Editing a minibinder against a Pseudomonadota lipoprotein

The target is a lipoprotein from Pseudomonadota.

Target sequence: MNTFVRTSCAAAVAATALLLSACGGGNDDDPTPSDQLGVLTVTGSTVDGLNGVYGDGNINLTDVDKKNPIGSYPEVCTFRFDGANRVGGSGQAFGDIRYRPDATSVYEAFFTFMDREFRADDGWSDVAVVRDTDRIRLVNKTLTATDGSGARVTVSGVIPMRPNRPSGC

Starting binder sequence: DEARRRFKMRRALQDARRYFDALLELGMSAEEIIAILRQRVAKDGVDADEFVRRMEPYAERRLRERRAA

Predicted complex (target, then binder):
């Protein structure tokens, strides 16, 4: 009788532990991204001085604008942010975010950390556009410097969008 | 402040290159295109003289590429 009870308890504990790991897990490097709006966390930089927390929830946003296609570049919803000041230091982050109408992921973006610009070599399809809560979400997104140096960062965080947006944005 | 200025310039140049390519395909001259783009970026607080200086190498390269094609 005691053997069956112990076996049942061990199985329940293992299942609970797995569920807790799944609920608490992001990516395996720094799995605790802030859900605070206007906070970006930079990790894993190949360049000294970029890792850190950018923003404290006070962030400047433009309105979201819908831009007509330009040649082969499609119609996009676009906005910028600035004023994501580095916590405990100087400098800030800037961003220019673009997503197609009705899309659930970013189309193109540029992030600047400490006056250095980054973009994704592997595209933006893993960066969510969440219209019902007015935000862009990054989870351990790897970015590469646009200066050809090969410098890299990993970015997690939540960027707000203004709620009054053009149709499809 | 200087970082904000450089951010705006990088963004303006990226967009300008796309507009330049599209308008060049429509048959506008490089000079006409740059003049229009200069006026647009000045409205956004971008240094128009620096913008033109930085667009000129791009325009020259694109014109060389079209002649070679």
């Amino acid at each position: 009788m005691n053997t069956f009870v112990r076996t049942s308890c061990a199985a329940a504990v293992a299942a609970t532990a797995l569920l807790l790991s799944a609920c608490g897990g992001g990516n395996d490097d720094d799995p605790t991204p802030s859900d605070q709006l206007g906070v970006l966390t930079v990790t894993g930089s190949t360049v000294d001085g970029l890792n850190g927390v950018y923003g404290d929830g006070n962030i400047n946003l433009t309105d979201v604008d819908k831009k007509n296609p330009i040649g082969s570049y499609p119609e996009v919803c676009t906005f910028r942010f600035d004023g994501a000041n580095r916590v405990g230091g100087s400098g800030q982050a800037f961003g220019d975010i673009r997503y197609r109408p009705d899309a659930t992921s970013v189309y193109e973006a540029f992030f600047t950390f400490m006056d250095r610009e980054f973009r994704a070599d592997d595209g933006w399809s893993d960066v969510a556009v969440v219209r019902d809560t007015d935000r862009i979400r990054l989870v351990n997104k790897t970015l590469t410097a646009t200066d050809g140096s090969g410098a890299r960062v990993t970015v997690s965080g939540v960027i707000p969008m203004r709620p009054n947006r053009p149709s499809g944005c | 402040d200087e970082a904000r200025r450089r951010f705006k310039m990088r963004r303006a140049l990226q967009d300008a290159r796309r507009y330049f390519d599209a308008l060049l395909e429509l048959g506008m001259s490089a000079e006409e295109i740059i003049a229009i783009l200069r006026q647009r970026v000045a409205k956004d607080g971008v240094d128009a003289d620096e913008f033109v200086r930085r667009m000129e190498p791009y325009a020259e390269r694109r014109l060389r590429e079209r002649r070679a094609a």

Every structure and effect described here is a computed prediction, not a measurement.

1. Q: Is the binder mutant with A3N and D15Y predicted to bind worse than the baseline, meaning the best design so far, here the starting sequence? A: Yes, far worse. In the baseline's first helix, A3 rests against target F94 and D15 forms a salt bridge with target R98. The mutant cannot be placed reliably on the target. Trading a charge pair for a bulky ring may be costly, as may a polar group beside F94. Both edits are dropped.

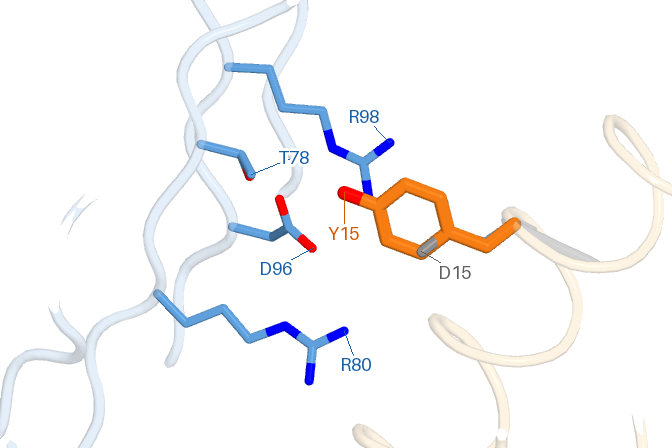
D15Y overlaid on the baseline pose near target R80, D96 and R98, with the old side chain gray, the new one orange and target residues blue. Only one of the repeated predictions is pictured each time, with dashes for its possible hydrogen bonds; a bond that most other predictions lack is treated as absent in the text.

2. Q: Would A3G with Q14M tighten or loosen the predicted grip on the target? A: Loosen it greatly. Binder A3 and Q14 lie against target F94 and F110, respectively, and the mutant has no dependable pose. Glycine removes a methyl group and tends to destabilize helices, which could explain the loss, though methionine may share the blame. The baseline stands.

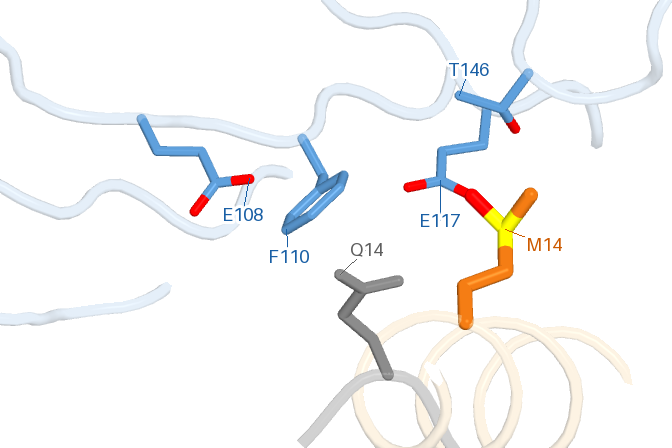
Binder edit Q14M with target E108, F110 and E117.

3. Q: Does R11A improve predicted binding? A: No, it makes it worse. Binder R11 forms a salt bridge with target E117 and lies against R80, D96 and F110, close to the like charge of R98. Alanine keeps only the F110 contact. Binder F7 gains contacts with target D96, F110 and T112, but these apparently cannot replace the long, charged side chain. R11 stays.

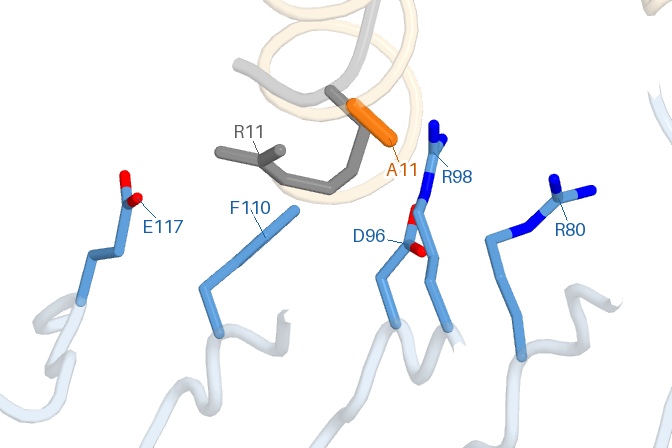
Binder edit R11A among target R80, D96, R98, F110 and E117.

4. Q: What is the expected affinity change for R4Q with R10E? A: A large decrease. In the baseline, binder R4 pairs with target D82 and touches F94, while binder R10 pairs with target D115 and E117. No trustworthy pose emerges for the mutant. Removing one positive charge and reversing another probably suits this acidic surface poorly, and neither edit is kept.

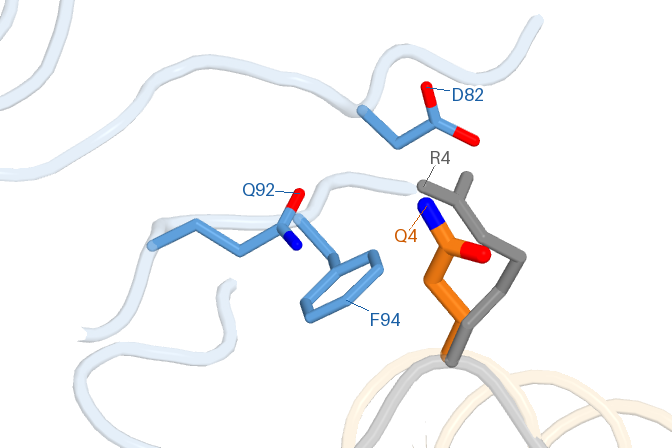
R4Q overlaid on the baseline pose, with target D82, Q92 and F94.

5. Q: Is the mutant with F7A and R10Q predicted to bind worse than the baseline? A: Yes, much worse. Binder F7 covers F94 and G95 on a target strand, and binder R10 supplies two salt bridges. The mutant's placement is uncertain, but alanine lacks the ring and glutamine lacks the charge, so either loss could matter. The pair is discarded.

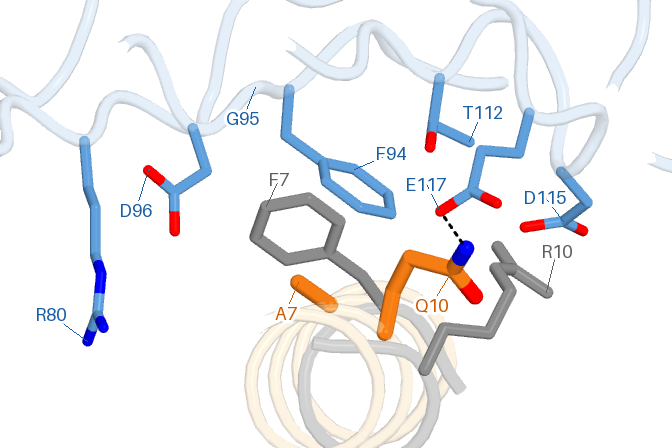
F7A and R10Q with target F94, G95, D115 and E117.

6. Q: Would F7G with R10Y tighten or loosen the modelled grip? A: Loosen it sharply. The same packing and salt bridges are at stake, and again no reliable complex is predicted. A ring at binder position 10 evidently does not make up for losing both original side chains, and glycine may also weaken the helix. The baseline is unchanged.

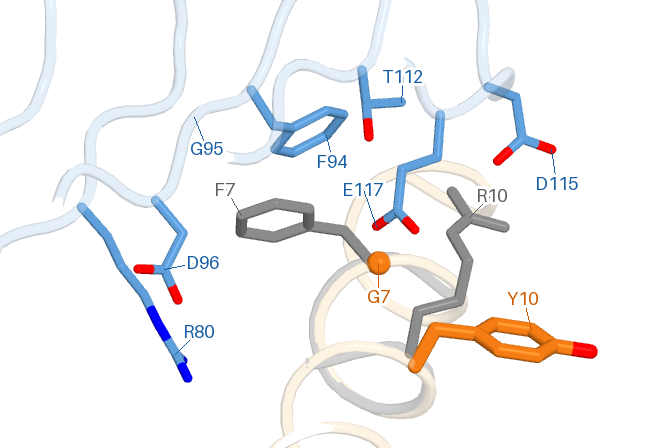
F7G and R10Y overlaid on the baseline pose, with target F94, G95, D115 and E117.

7. Q: Does Y19H improve predicted binding? A: Yes. Y19, in the binder's first helix, touches target loop residue I70, whereas histidine touches both I70 and Y73. The smaller ring may fit this loop better. Other contacts also change: binder F7 gains target T112, for example, while binder R6 loses its salt bridge to target D115. Y19H joins the baseline.

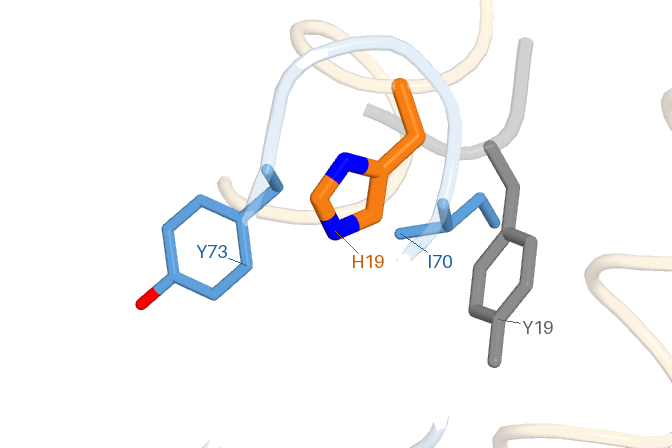
Binder edit Y19H beside target I70 and Y73.

8. Q: What is the expected affinity change for R11K with D15E? A: A steep decrease. Binder R11 and D15 pair with target E117 and R98, respectively, and although both edits preserve charge, the mutant finds no convincing pose. Side-chain length or shape therefore seems to matter at one or both positions. Neither edit is carried forward.

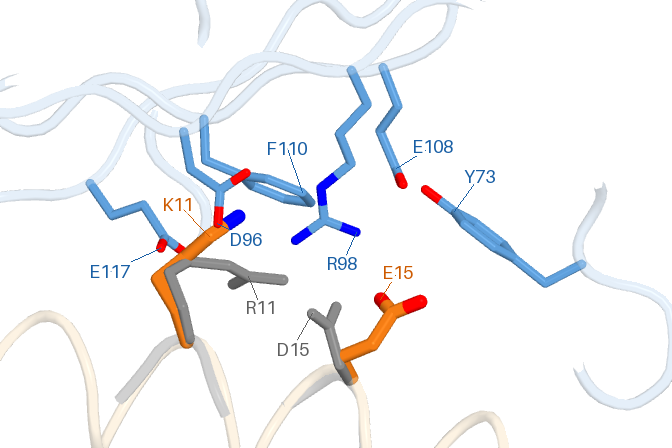
R11K and D15E overlaid on the baseline pose, with target D96, R98, F110 and E117.

9. Q: Is the R40Q mutant predicted to bind worse than the baseline? A: Yes, it is worse. R40, in the binder's second helix, hydrogen bonds to the backbone of target N68 and leans on I70. Glutamine makes no lasting contact, probably because it is too short to reach that loop. Contacts along the first helix also rearrange, and R40 is retained.

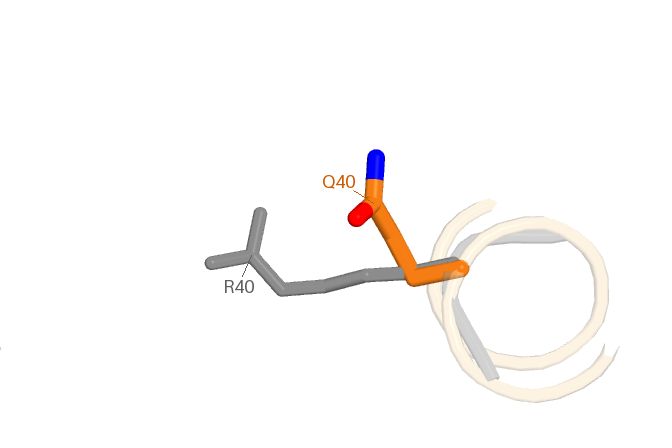
R40Q with the baseline binder overlaid on the mutant's pose.

10. Q: Would D15Q tighten or loosen the predicted grip? A: Loosen it considerably. Binder D15 forms a salt bridge with target R98, despite sitting near the negative D96. Glutamine still touches R98 and adds a hydrogen bond to target E108, but it is neutral. This single edit suggests that the charge pair is worth more than those replacements, so D15 stays.

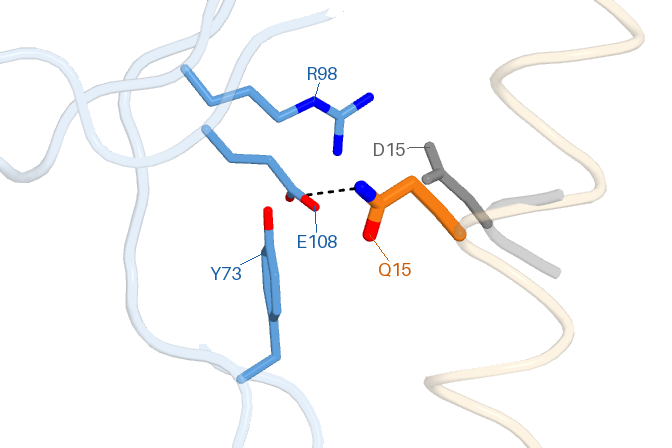
Binder edit D15Q with target Y73, R98 and E108.

11. Q: Does A22V with D47P improve predicted binding? A: No, it weakens it. Binder A22 has no persistent contact in this baseline, while valine reaches target I70. Position 47, in a binder loop, makes no stable target contact before or after. The binder shifts on the target, perhaps because of valine's bulk or proline's rigid backbone, but the contacts do not settle the cause. Both edits are dropped.

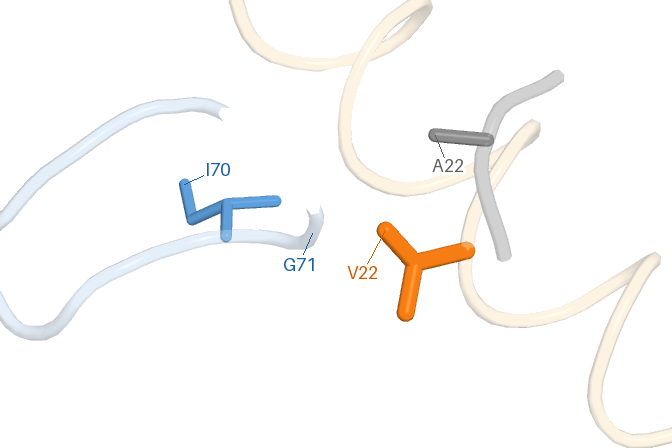
Binder edit A22V beside target I70 and G71.

12. Q: What is the expected affinity change for D44P? A: A large decrease. D44, in the binder's second helix, forms a salt bridge with target K67, near the like charge of D65. Proline loses this contact and the binder shifts position. The missing charge and proline's tendency to distort helices are both plausible causes. D44 remains.

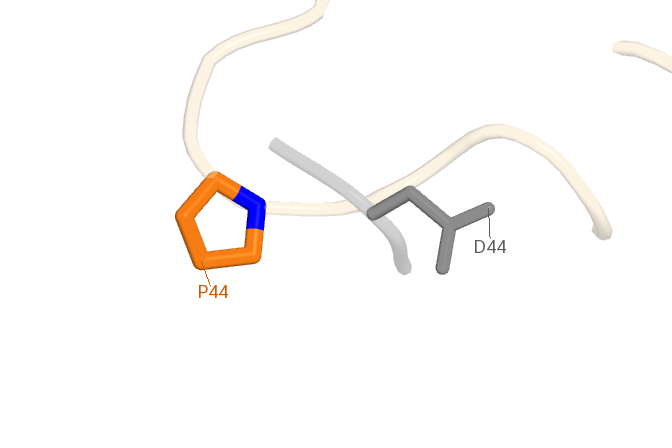
D44P with the baseline binder overlaid on the mutant's pose.

13. Q: Is the mutant with D15S and R18A predicted to bind worse than the baseline? A: Yes, by a wide margin. Serine only grazes target R98, where aspartate makes a salt bridge. Alanine gives up binder R18's salt bridge to target E108 and its packing against Y73. New charge pairs at binder R6 and R11 apparently do not compensate, and the edits are set aside.

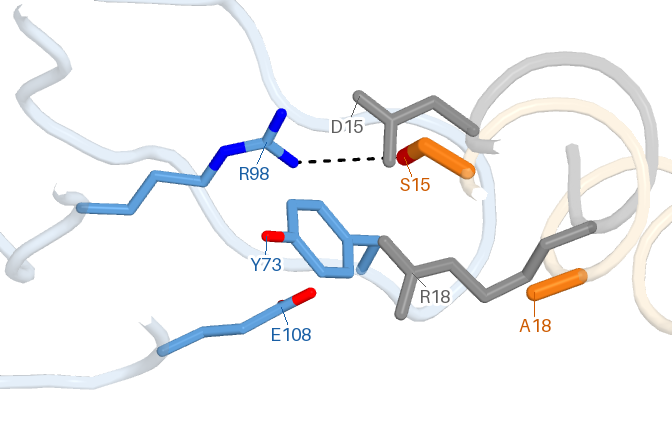
D15S and R18A with target Y73, R98 and E108.

14. Q: Would D15T tighten or loosen the modelled grip? A: Loosen it greatly. Threonine replaces the salt bridge to target R98 with a hydrogen bond, and contacts elsewhere hold. A neutral polar group again seems a poor substitute for aspartate, though threonine's branched side chain may also strain the helix. The baseline keeps D15.

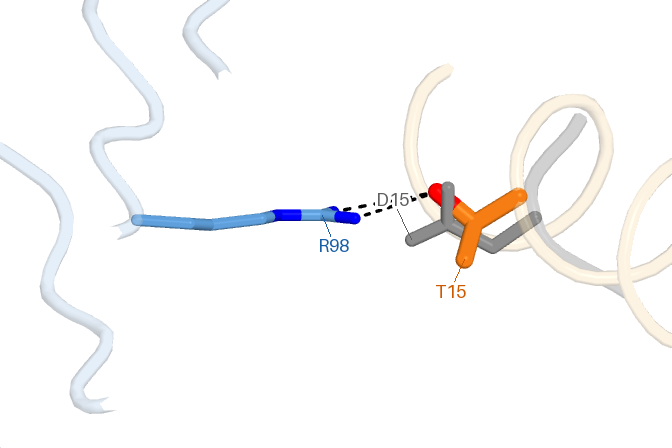
Binder edit D15T beside target R98.

15. Q: Does A22S with L26R improve predicted binding? A: Yes. In the baseline's first helix, A22 makes no lasting contact and L26 only brushes target G71. Serine now hydrogen bonds to target S72, including its backbone, while arginine lies against G71 and bonds to its backbone. Binder L23 also reaches G71, and binder R6 regains target D115. Hydrogen bond donors appear to suit this loop, though neither edit can be credited alone. Both join Y19H in the baseline.

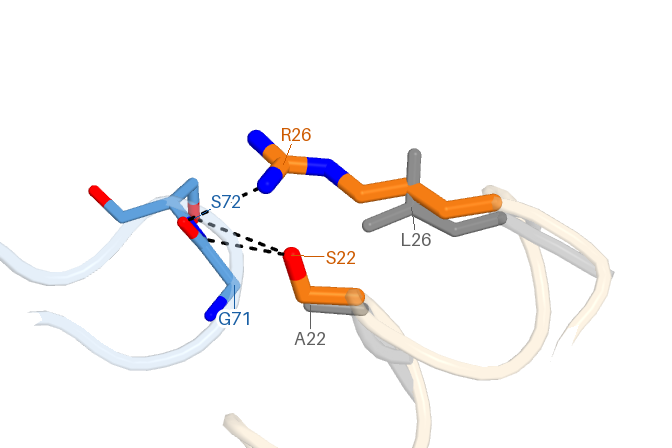
A22S and L26R beside target G71 and S72.

16. Q: What is the expected affinity change for A3P with D15Q? A: A large decrease. Binder A3 touches target F94 and binder D15 pairs with target R98, but the mutant cannot be positioned with confidence. D15Q is already costly alone in mutant 10, so any added harm from proline is unclear. Neither edit is kept.

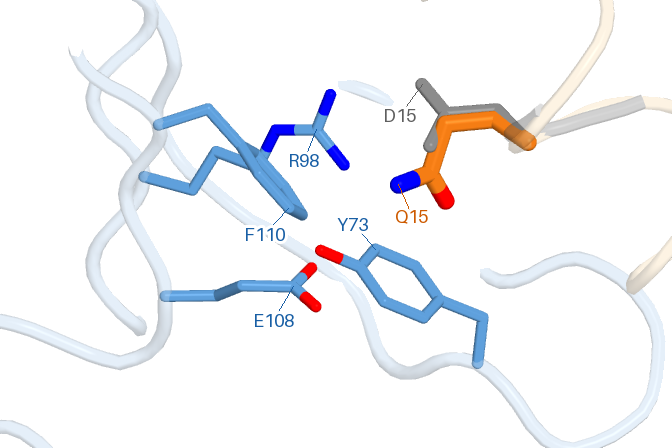
D15Q overlaid on the baseline pose, with target Y73, R98, E108 and F110.

17. Q: Is the mutant with R4K and R6K predicted to bind worse than the baseline? A: Yes, far worse. Binder R4 pairs with target D82 and rests on F94, and binder R6 pairs with target D115. Lysines keep the charges, yet no reliable pose results. Arginine's longer reach and flat, multiply bonding tip may matter at one or both sites. Both arginines stay.

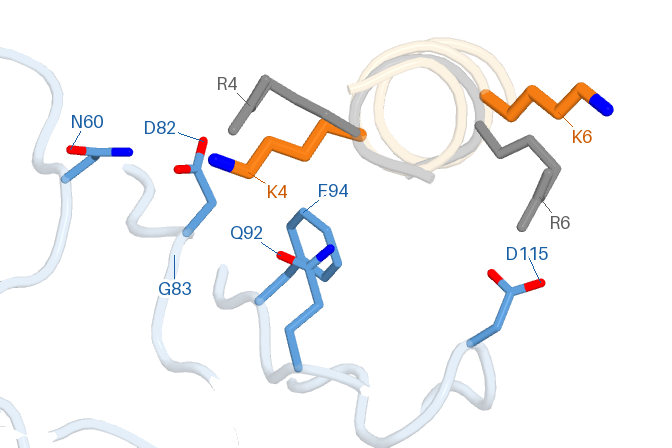
R4K and R6K overlaid on the baseline pose, with target D82, F94 and D115.

18. Q: Would D15Q alone tighten or loosen the current baseline's predicted grip? A: Loosen it severely. Glutamine cannot form the salt bridge to target R98, and this time the mutant has no dependable pose. The added loop contacts do not seem to offset that loss, and D15Q causes a large drop even without A3P. The edit is dropped.

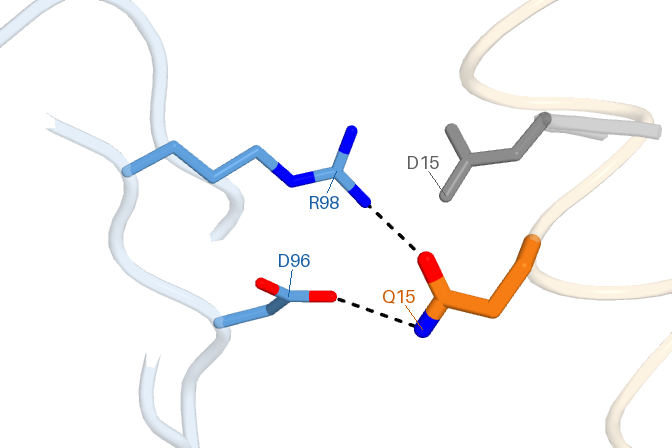
Binder edit D15Q with target D96 and R98.

19. Q: Does R11Q improve predicted binding? A: No, it makes it worse. Glutamine preserves binder R11's packing against target D96 and F110 and removes a positive charge near R98, but the salt bridge to target E117 becomes a hydrogen bond. Together with R11A, this suggests that packing alone does not replace arginine's charge pair. R11 is retained.

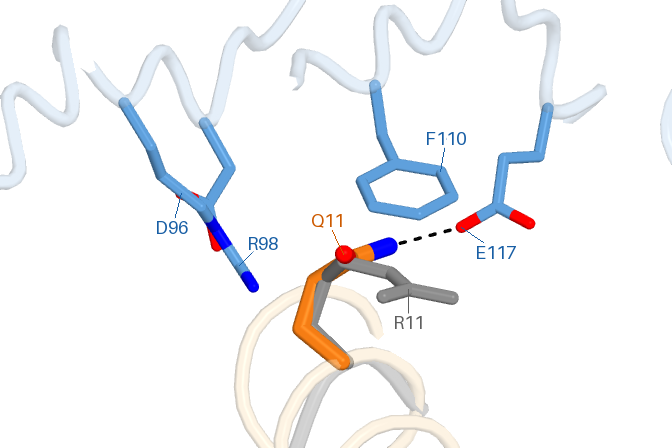
Binder edit R11Q with target D96, R98, F110 and E117.

The best design overall carries Y19H, A22S and L26R. It is predicted to bind better than the starting design, with a confidently modelled interface.

Final binder sequence: DEARRRFKMRRALQDARRHFDSLLERGMSAEEIIAILRQRVAKDGVDADEFVRRMEPYAERRLRERRAA

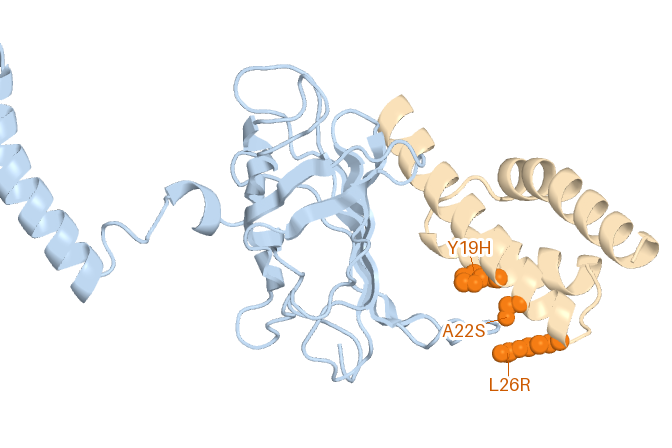
The final complex, with the target pale blue, the binder pale orange and side chains that differ from the start as orange spheres.

The predictions favor a first helix that matches the charges on and around the target's strands. The clearest preferences are aspartate at binder position 15, facing target R98, and arginine at 11, facing target E117. Binder arginines at 4, 6, 10 and 18 meet target D82, D115 and E108, while binder A3 and the ring of F7 cover target F94, although the evidence for these comes from paired edits.

Along the target loop from N68 to Y73, the predictions favor histidine at binder position 19 and the combination of serine at 22 and arginine at 26, which bond to the loop's backbone. The binder's second helix contributes a long arginine at 40 for the same loop and an aspartate at 44 for target K67. The results argue against neutralizing or reversing the paired charges, removing the ring at 7 or placing proline at 44. Even swaps that preserve charge fare poorly in the pairs tried, so the modelled interface appears to depend on side-chain shape as well.